# Side-chain changes in a minibinder against an InsQ/TnpB family endonuclease

A phenylalanine near the end of a target helix marked this site, offering a binder both an aromatic ring and a backbone to pair with. The target was an RNA-guided endonuclease of the InsQ/TnpB family from Actinomycetes, possibly just one domain of it, and the minibinder had 83 residues. All structures and binding effects were computed rather than measured, and they may be mistaken.

Target sequence: MELRCTFRLEPGPGARASLARAFGCARVVWNDALTVRRAAFAAGLPFPRTAELSKSLITQAKRTTQRAWLADVSSVPLQQALRDQDRAWRAFFDSLKGSRKGAKVGAPAAESRKDSRQSVRFTSNAGWKITPAGKLSLPKIGHIPVRWSRQLPCTPSSVTVIRDGAGRYFVRTSIISSPPSWSEKTNRSPWRH

Starting binder sequence: EIDWKGWIAFIIVLKEGDKFRPYFIQAPKDYNDDNADDDNSPPRYAQRVALLSKKEAKALVKERIKEFRSDGIEIIFKNEFNQ

In silico complex, binder last:
Amino acid sequence: MELRCTFRLEPGPGARASLARAFGCARVVWNDALTVRRAAFAAGLPFPRTAELSKSLITQAKRTTQRAWLADVSSVPLQQALRDQDRAWRAFFDSLKGSRKGAKVGAPAAESRKDSRQSVRFTSNAGWKITPAGKLSLPKIGHIPVRWSRQLPCTPSSVTVIRDGAGRYFVRTSIISSPPSWSEKTNRSPWRH
Amino acid sequence: EIDWKGWIAFIIVLKEGDKFRPYFIQAPKDYNDDNADDDNSPPRYAQRVALLSKKEAKALVKERIKEFRSDGIEIIFKNEFNQ
């Protein structure tokens, strides 16, 4: 079961510049992976795995002059871009095989700088946190004020930062619980520190 | 040198306008997508072919079926030739 909540962010100029770099890097990694996977798909080669692409398109790419700037951002959203694309390719293959219910699913498409919506995702244990003052702290981006409209029942498992077409920023929190789960009812808002 | 025992070859031909697009997917029978964020799944092979006439697509599929049978791989064939 997944609970998702969206809150408005108020990044200052420095955080906006850092977010733009993170969005750009994630887009480049997504498009580089798409190029490699499409070439393998056309040629009938073994389909590239996420771990393989993480090494070549993130770790090794940082050591080249063409992609050294990938080191300026957290690798977490770069890894999540690769995993998101892998899930999209798997959905497409399952749709082709007829093992997926619902409408046909197309293969993943390239991301453009001109896309109206941009996002990056940080997973659990990825160096993000909610500060005692209620700000969103992101690695290599800093602290961003959040307009909280409610308290969260627990620490999110992931956060996604979104910039929409109007230039507004949001954080989407994701809280995942497993059935049958017990909840800790002794807490009184553990993120208030 | 691949041992195809325990694998499936999917041959899928989709109609796109007046032409047809073959796809070939080879994966182990026990392939499981529940591990979407984990790369411990066995490798798979996937090919998207260029758009072909009906005659060309049927000829290619016939040749690939021969190759898969020669390899001992189980075949599942789905097509839209008559749609």

That phenylalanine, Phe41, formed a hydrophobic surface with target Phe93 and Leu96, covered by binder Ile12, Tyr23, Ile25 and Ala46. The binder's third strand and the loop before it ran along a target loop from Gly44 to Arg49. Target Arg49, Arg90, Lys97 and Lys104 brought positive charge to the site. Each trial made one mutation in the working design, meaning the best variant up to that point.

## Trial 1: p.Asp39Pro

The mutation p.Asp39Pro was predicted to be beneficial. In a binder loop, Asp39 had only grazed target Arg49, whereas Pro39 formed a backbone hydrogen bond to it. Proline restricts backbone rotation, so it may have favored a loop shape that presented a carbonyl to the arginine. Pro39 entered the working design.

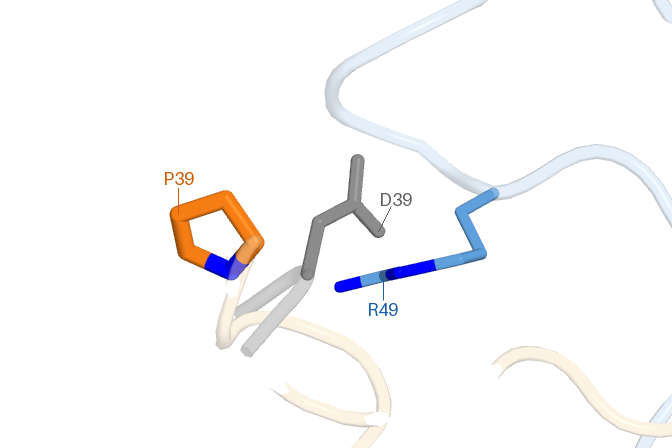
The p.Asp39Pro site with target Arg49, the old binder laid onto the new pose, showing the old side chain in gray, the new one in orange and the target in blue. In every panel, a dashed line is a polar contact in that particular model; the text counts only contacts that most of the models share.

## Trial 2: p.Asp33Leu

With p.Asp33Leu, predicted binding was much weaker. Binder loop residue Asp33 had formed a salt bridge with target Arg90, and the leucine variant could not be placed reliably on the target. Leucine is branched like aspartate but has no charge, which suggested that the charge pair helped position the loop. Asp33 was kept.

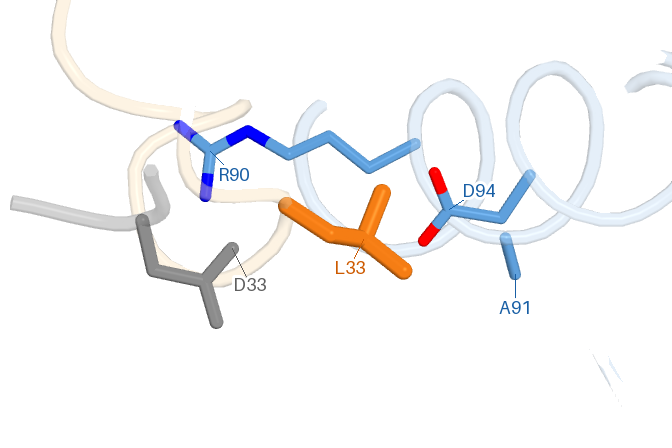
The p.Asp33Leu variant laid onto the earlier pose, with target Arg90, Ala91 and Asp94.

## Trial 3: p.Ala46Phe

In the binder's third strand, p.Ala46Phe was predicted to be neutral. Alanine had rested against target Phe41 and Phe93, and the larger ring also reached target Phe92 and Leu96. Binder Leu14 gained contact with target Leu96, as did binder Tyr23 with target Phe92, but binder Tyr23 and Arg48 both lost their packing against target Phe41. The gains and losses plausibly cancelled, and Ala46 stayed.

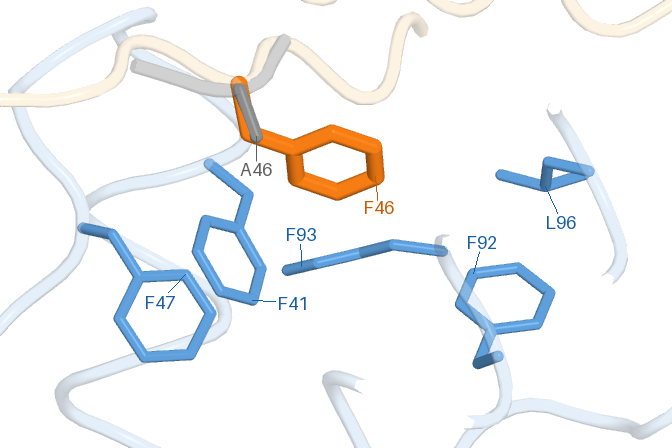
The p.Ala46Phe site among target Phe41, Phe47, Phe92, Phe93 and Leu96.

## Trial 4: p.Pro42Tyr

The loop mutation p.Pro42Tyr was expected to hurt binding badly. Binder Tyr42 lay against target Arg49, which the proline had scarcely reached, but the pose shifted. Binder Asp38 and Ser41 lost their backbone hydrogen bonds to that arginine, and binder Arg44 came away from target Phe93. Proline probably supported a loop shape that was worth more than the new contact. The working design retained it.

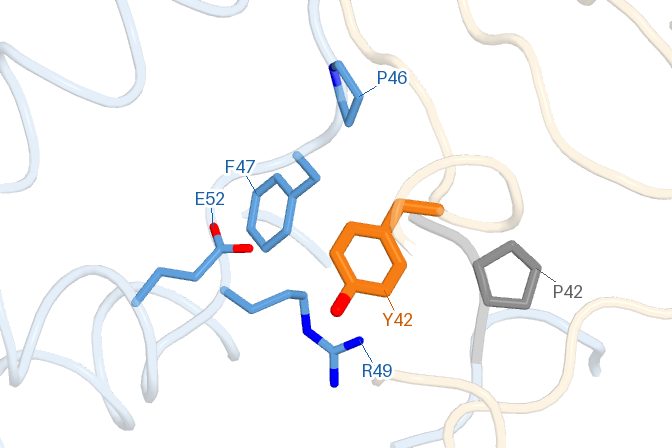
The p.Pro42Tyr site with target Pro46, Phe47, Arg49 and Glu52.

## Trial 5: p.Ser41Val

In the same loop, p.Ser41Val was predicted to improve binding. Serine and valine both made a backbone hydrogen bond to target Arg49, so the contacts did not explain the gain. Valine branches close to the backbone and might have steadied the loop. Val41 was carried forward alongside Pro39 in the binder.

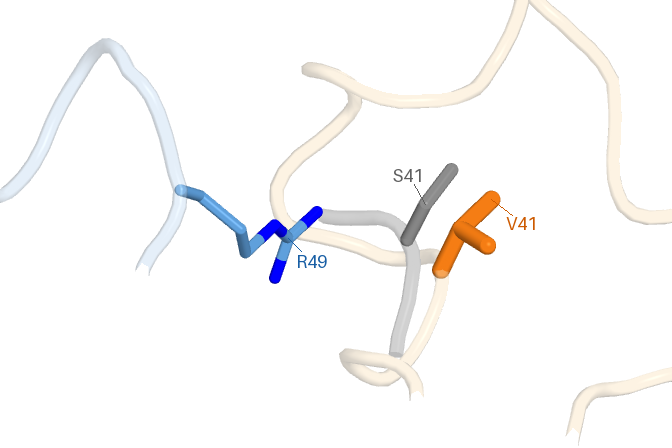
The p.Ser41Val site beside target Arg49.

## Trial 6: p.Lys78Asp

The charge reversal p.Lys78Asp was predicted to be strongly deleterious. From the binder's fourth strand, Lys78 had donated a hydrogen bond to the backbone of target Lys97. The variant adopted a different pose, with binder Asp78 merely brushing target Thr65. A short, negative side chain cannot replace lysine as a donor and may have been unwelcome near backbone carbonyls, although the changed pose left the cause uncertain. The binder kept Lys78.

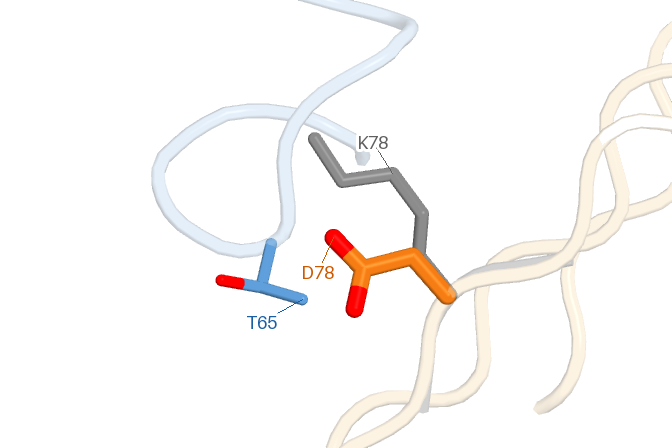
The p.Lys78Asp site with target Thr65, the old binder laid onto the new pose.

## Trial 7: p.Pro39Thr

Predicted binding was far weaker after p.Pro39Thr. In the current working design, Pro39 made only glancing contact with target Arg49, yet the threonine variant had no dependable placement on the target. So small a contact could hardly account for the loss. Because proline outperformed both aspartate and threonine here, control of loop shape was the likelier explanation, and it remained in place.

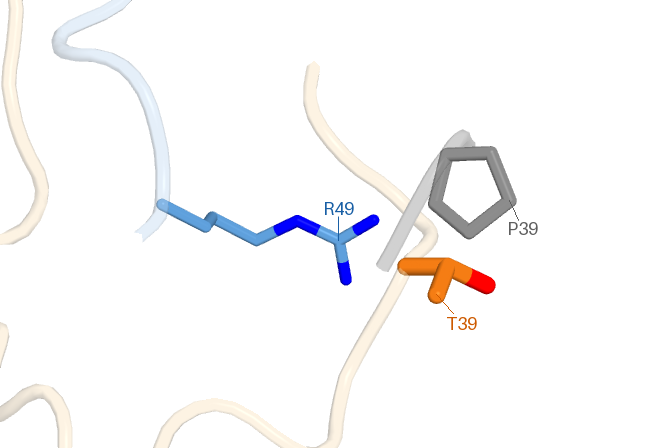
The p.Pro39Thr site with target Arg49.

## Trial 8: p.Ala27Glu

On the binder's second strand, p.Ala27Glu was expected to help. Alanine had made no consistent contact with the target, while the longer, negative glutamate formed a salt bridge with target Lys97. Binder Arg44 also settled against target Phe47, though it now sat near the like charge of target Lys97. The new charge pair was the simplest explanation for the gain. Glu27 joined Pro39 and Val41 in the working design.

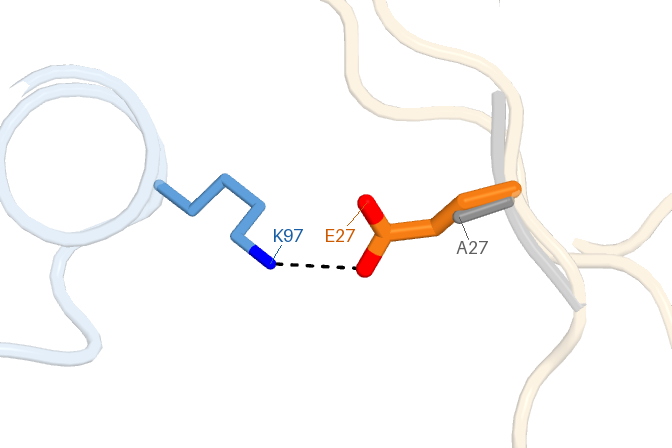
The p.Ala27Glu site with target Lys97.

## Trial 9: p.Arg44Leu

The mutation p.Arg44Leu was predicted to be harmless, but no help. At this binder loop position, both residues paired backbone to backbone with target Phe47 and lay against target Phe47 and Phe93. Leucine removed the positive charge near target Lys97, so that repulsion had apparently cost little. The position seemed to work through its backbone and the nonpolar part of its side chain. Binder Arg44 stayed.

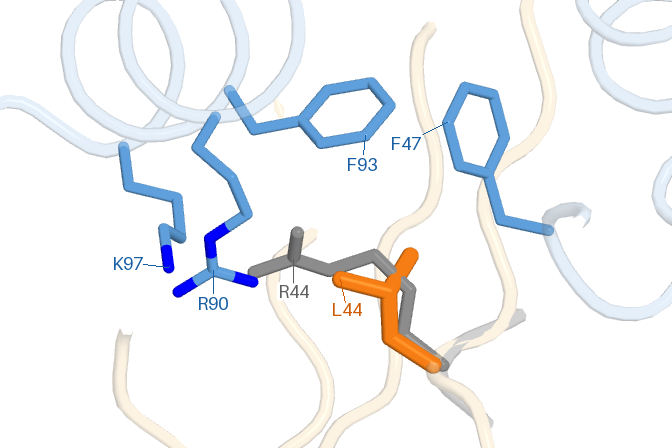
The p.Arg44Leu site with target Phe47, Arg90, Phe93 and Lys97.

## Trial 10: p.Asp37Asn

Predicted binding was essentially unchanged by p.Asp37Asn. Binder loop residue Asp37 had lightly touched target Arg49 and Thr50, whereas asparagine made a hydrogen bond to target Asp86. An amide can donate to a carboxylate, but such a bond competes with water and may have brought little net benefit. The mutation was not carried forward.

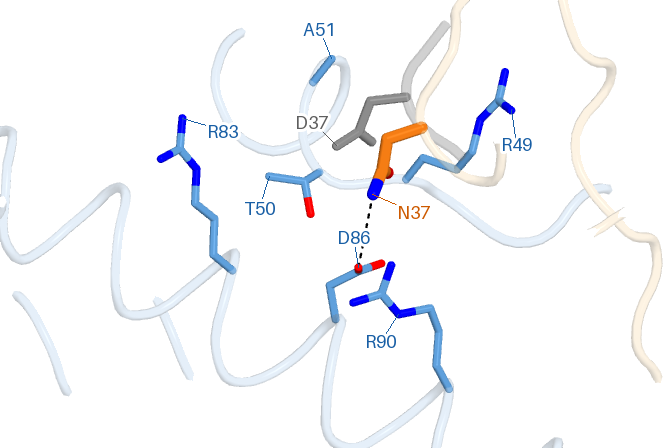
The p.Asp37Asn site with target Arg49, Thr50, Ala51, Arg83, Asp86 and Arg90.

## Trial 11: p.Tyr23Ile

A neutral effect was predicted for p.Tyr23Ile, in the binder's second strand. Isoleucine covered target Phe41 and Leu96 as tyrosine had, suggesting that neither the ring nor its hydroxyl was essential. Binder Ile25 lost contact with target Lys97, and binder Lys78 lost its hydrogen bond to that residue's backbone. Loss of that bond alone was therefore unlikely to explain the damage from p.Lys78Asp. The working design kept Tyr23.

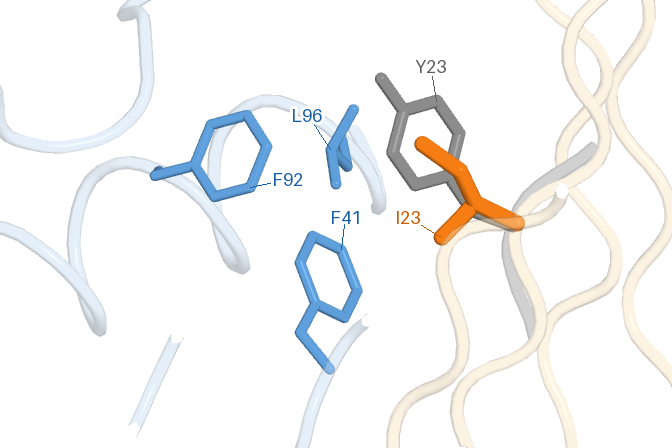
The p.Tyr23Ile site with target Phe41, Phe92 and Leu96.

## Trial 12: p.Ala46Met

The mutation p.Ala46Met was predicted to impair binding severely. Methionine kept this strand position's contacts with target Phe41 and Phe93 and added target Phe47. Binder Arg44 lost its own packing against that ring, while binder Ile12 gained contact with target Lys97.

Size alone could not be the reason, since the bulky phenylalanine had been tolerated here. The flexible methionine may have competed with binder Arg44 for target Phe47, but the contacts did not fully explain so large a loss. Alanine was retained.

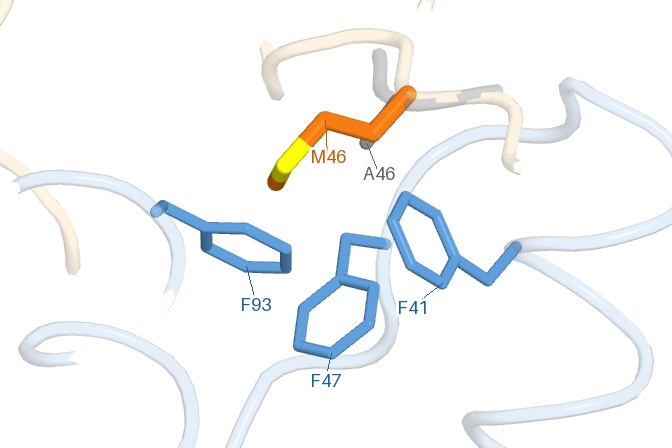
The p.Ala46Met site among target Phe41, Phe47 and Phe93.

## Trial 13: p.Arg48Gln

Further along the binder's third strand, p.Arg48Gln was expected neither to help nor to hurt. Glutamine preserved both the backbone-to-backbone hydrogen bond with target Phe41 and the packing against it. Neither interaction requires a positive charge, which probably explained the tolerance. Binder Arg48 was left as it was.

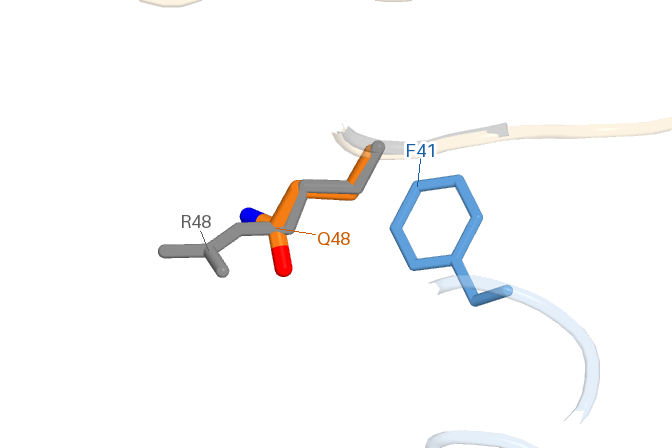
The p.Arg48Gln site beside target Phe41.

## Trial 14: p.Phe10Tyr

With p.Phe10Tyr, predicted binding stayed about the same. From the binder's first strand, either ring leaned on target Lys97, whose long hydrocarbon stem is a suitable partner for an aromatic face. The added hydroxyl made no new contact with the target, and the binder kept Phe10.

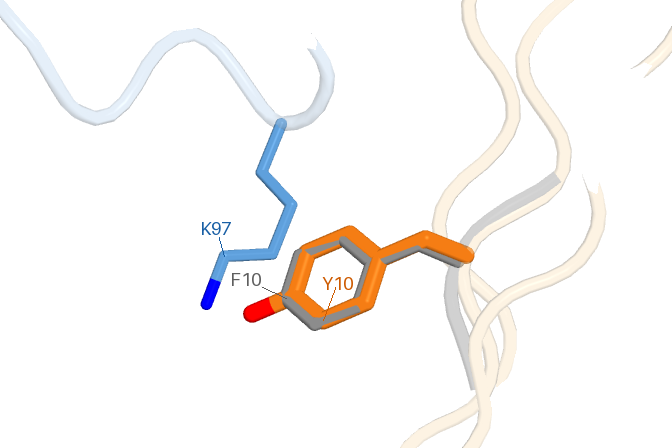
The p.Phe10Tyr site beside target Lys97.

## Trial 15: p.Glu80Lys

The charge reversal p.Glu80Lys was predicted to be neutral. Binder Glu80 had formed a salt bridge with target Lys104, whereas lysine found no lasting partner. The hydrogen bond from binder Lys78 to the backbone of target Lys97 also disappeared. The salt bridge had linked two loops and may have been too mobile or exposed to contribute much. Glu80 remained in the binder.

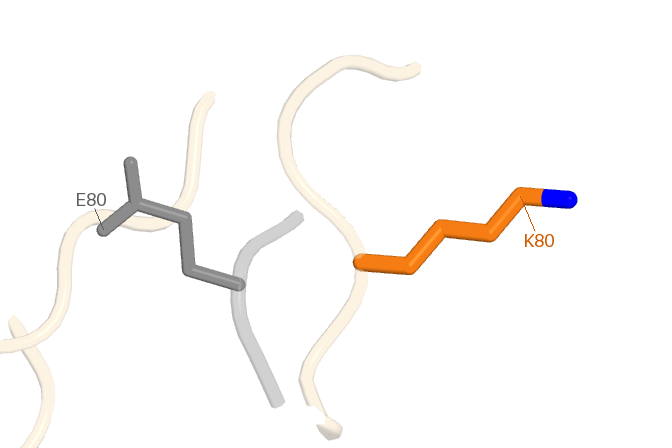
The p.Glu80Lys site, the old binder laid onto the new pose, with no target residue near enough to be drawn.

## The resulting design: p.Ala27Glu/p.Asp39Pro/p.Ser41Val

The best design overall carried p.Ala27Glu/p.Asp39Pro/p.Ser41Val. Its predicted binding was much stronger than that of the starting design, and its interface was modelled with confidence.

Final binder sequence: EIDWKGWIAFIIVLKEGDKFRPYFIQEPKDYNDDNADDPNVPPRYAQRVALLSKKEAKALVKERIKEFRSDGIEIIFKNEFNQ

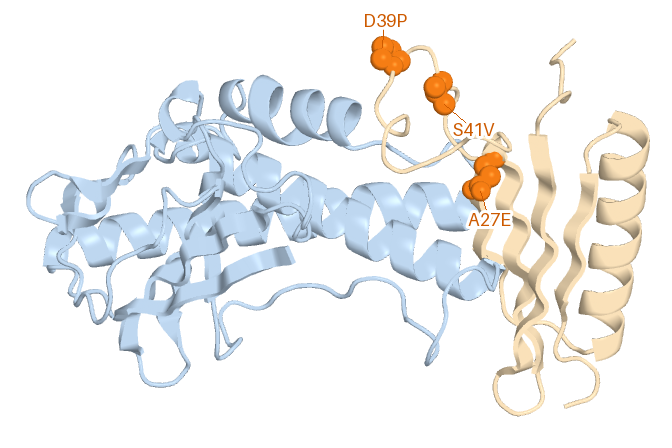
The whole complex, with the target in pale blue, the binder in pale orange and the side chains of p.Ala27Glu/p.Asp39Pro/p.Ser41Val as orange spheres.

## What this target wanted from a binder

The predictions favored a nonpolar face over target Phe41, Phe93 and Leu96, supplied by binder positions 12, 23, 25 and 46. Tyrosine or isoleucine served at position 23, and alanine was enough at 46. Binder positions 44 and 48 paired their backbones with target Phe47 and Phe41, respectively, and accepted uncharged side chains that preserved the packing. Either aromatic ring tried at binder position 10 suited target Lys97.

Around that core, the predictions favored acidic side chains at binder positions 27 and 33, facing target Lys97 and Arg90. They also favored a binder loop containing Pro39, Val41 and Pro42, which probably shaped the backbone so that binder Ala36, Asp38 and Val41 could form hydrogen bonds with target Arg49.

The binder changes predicted to be harmful were replacing either of those prolines, exchanging Asp33 for leucine, and placing aspartate at 78 or methionine at 46. Extra contacts did not by themselves strengthen predicted binding, particularly when they displaced existing ones.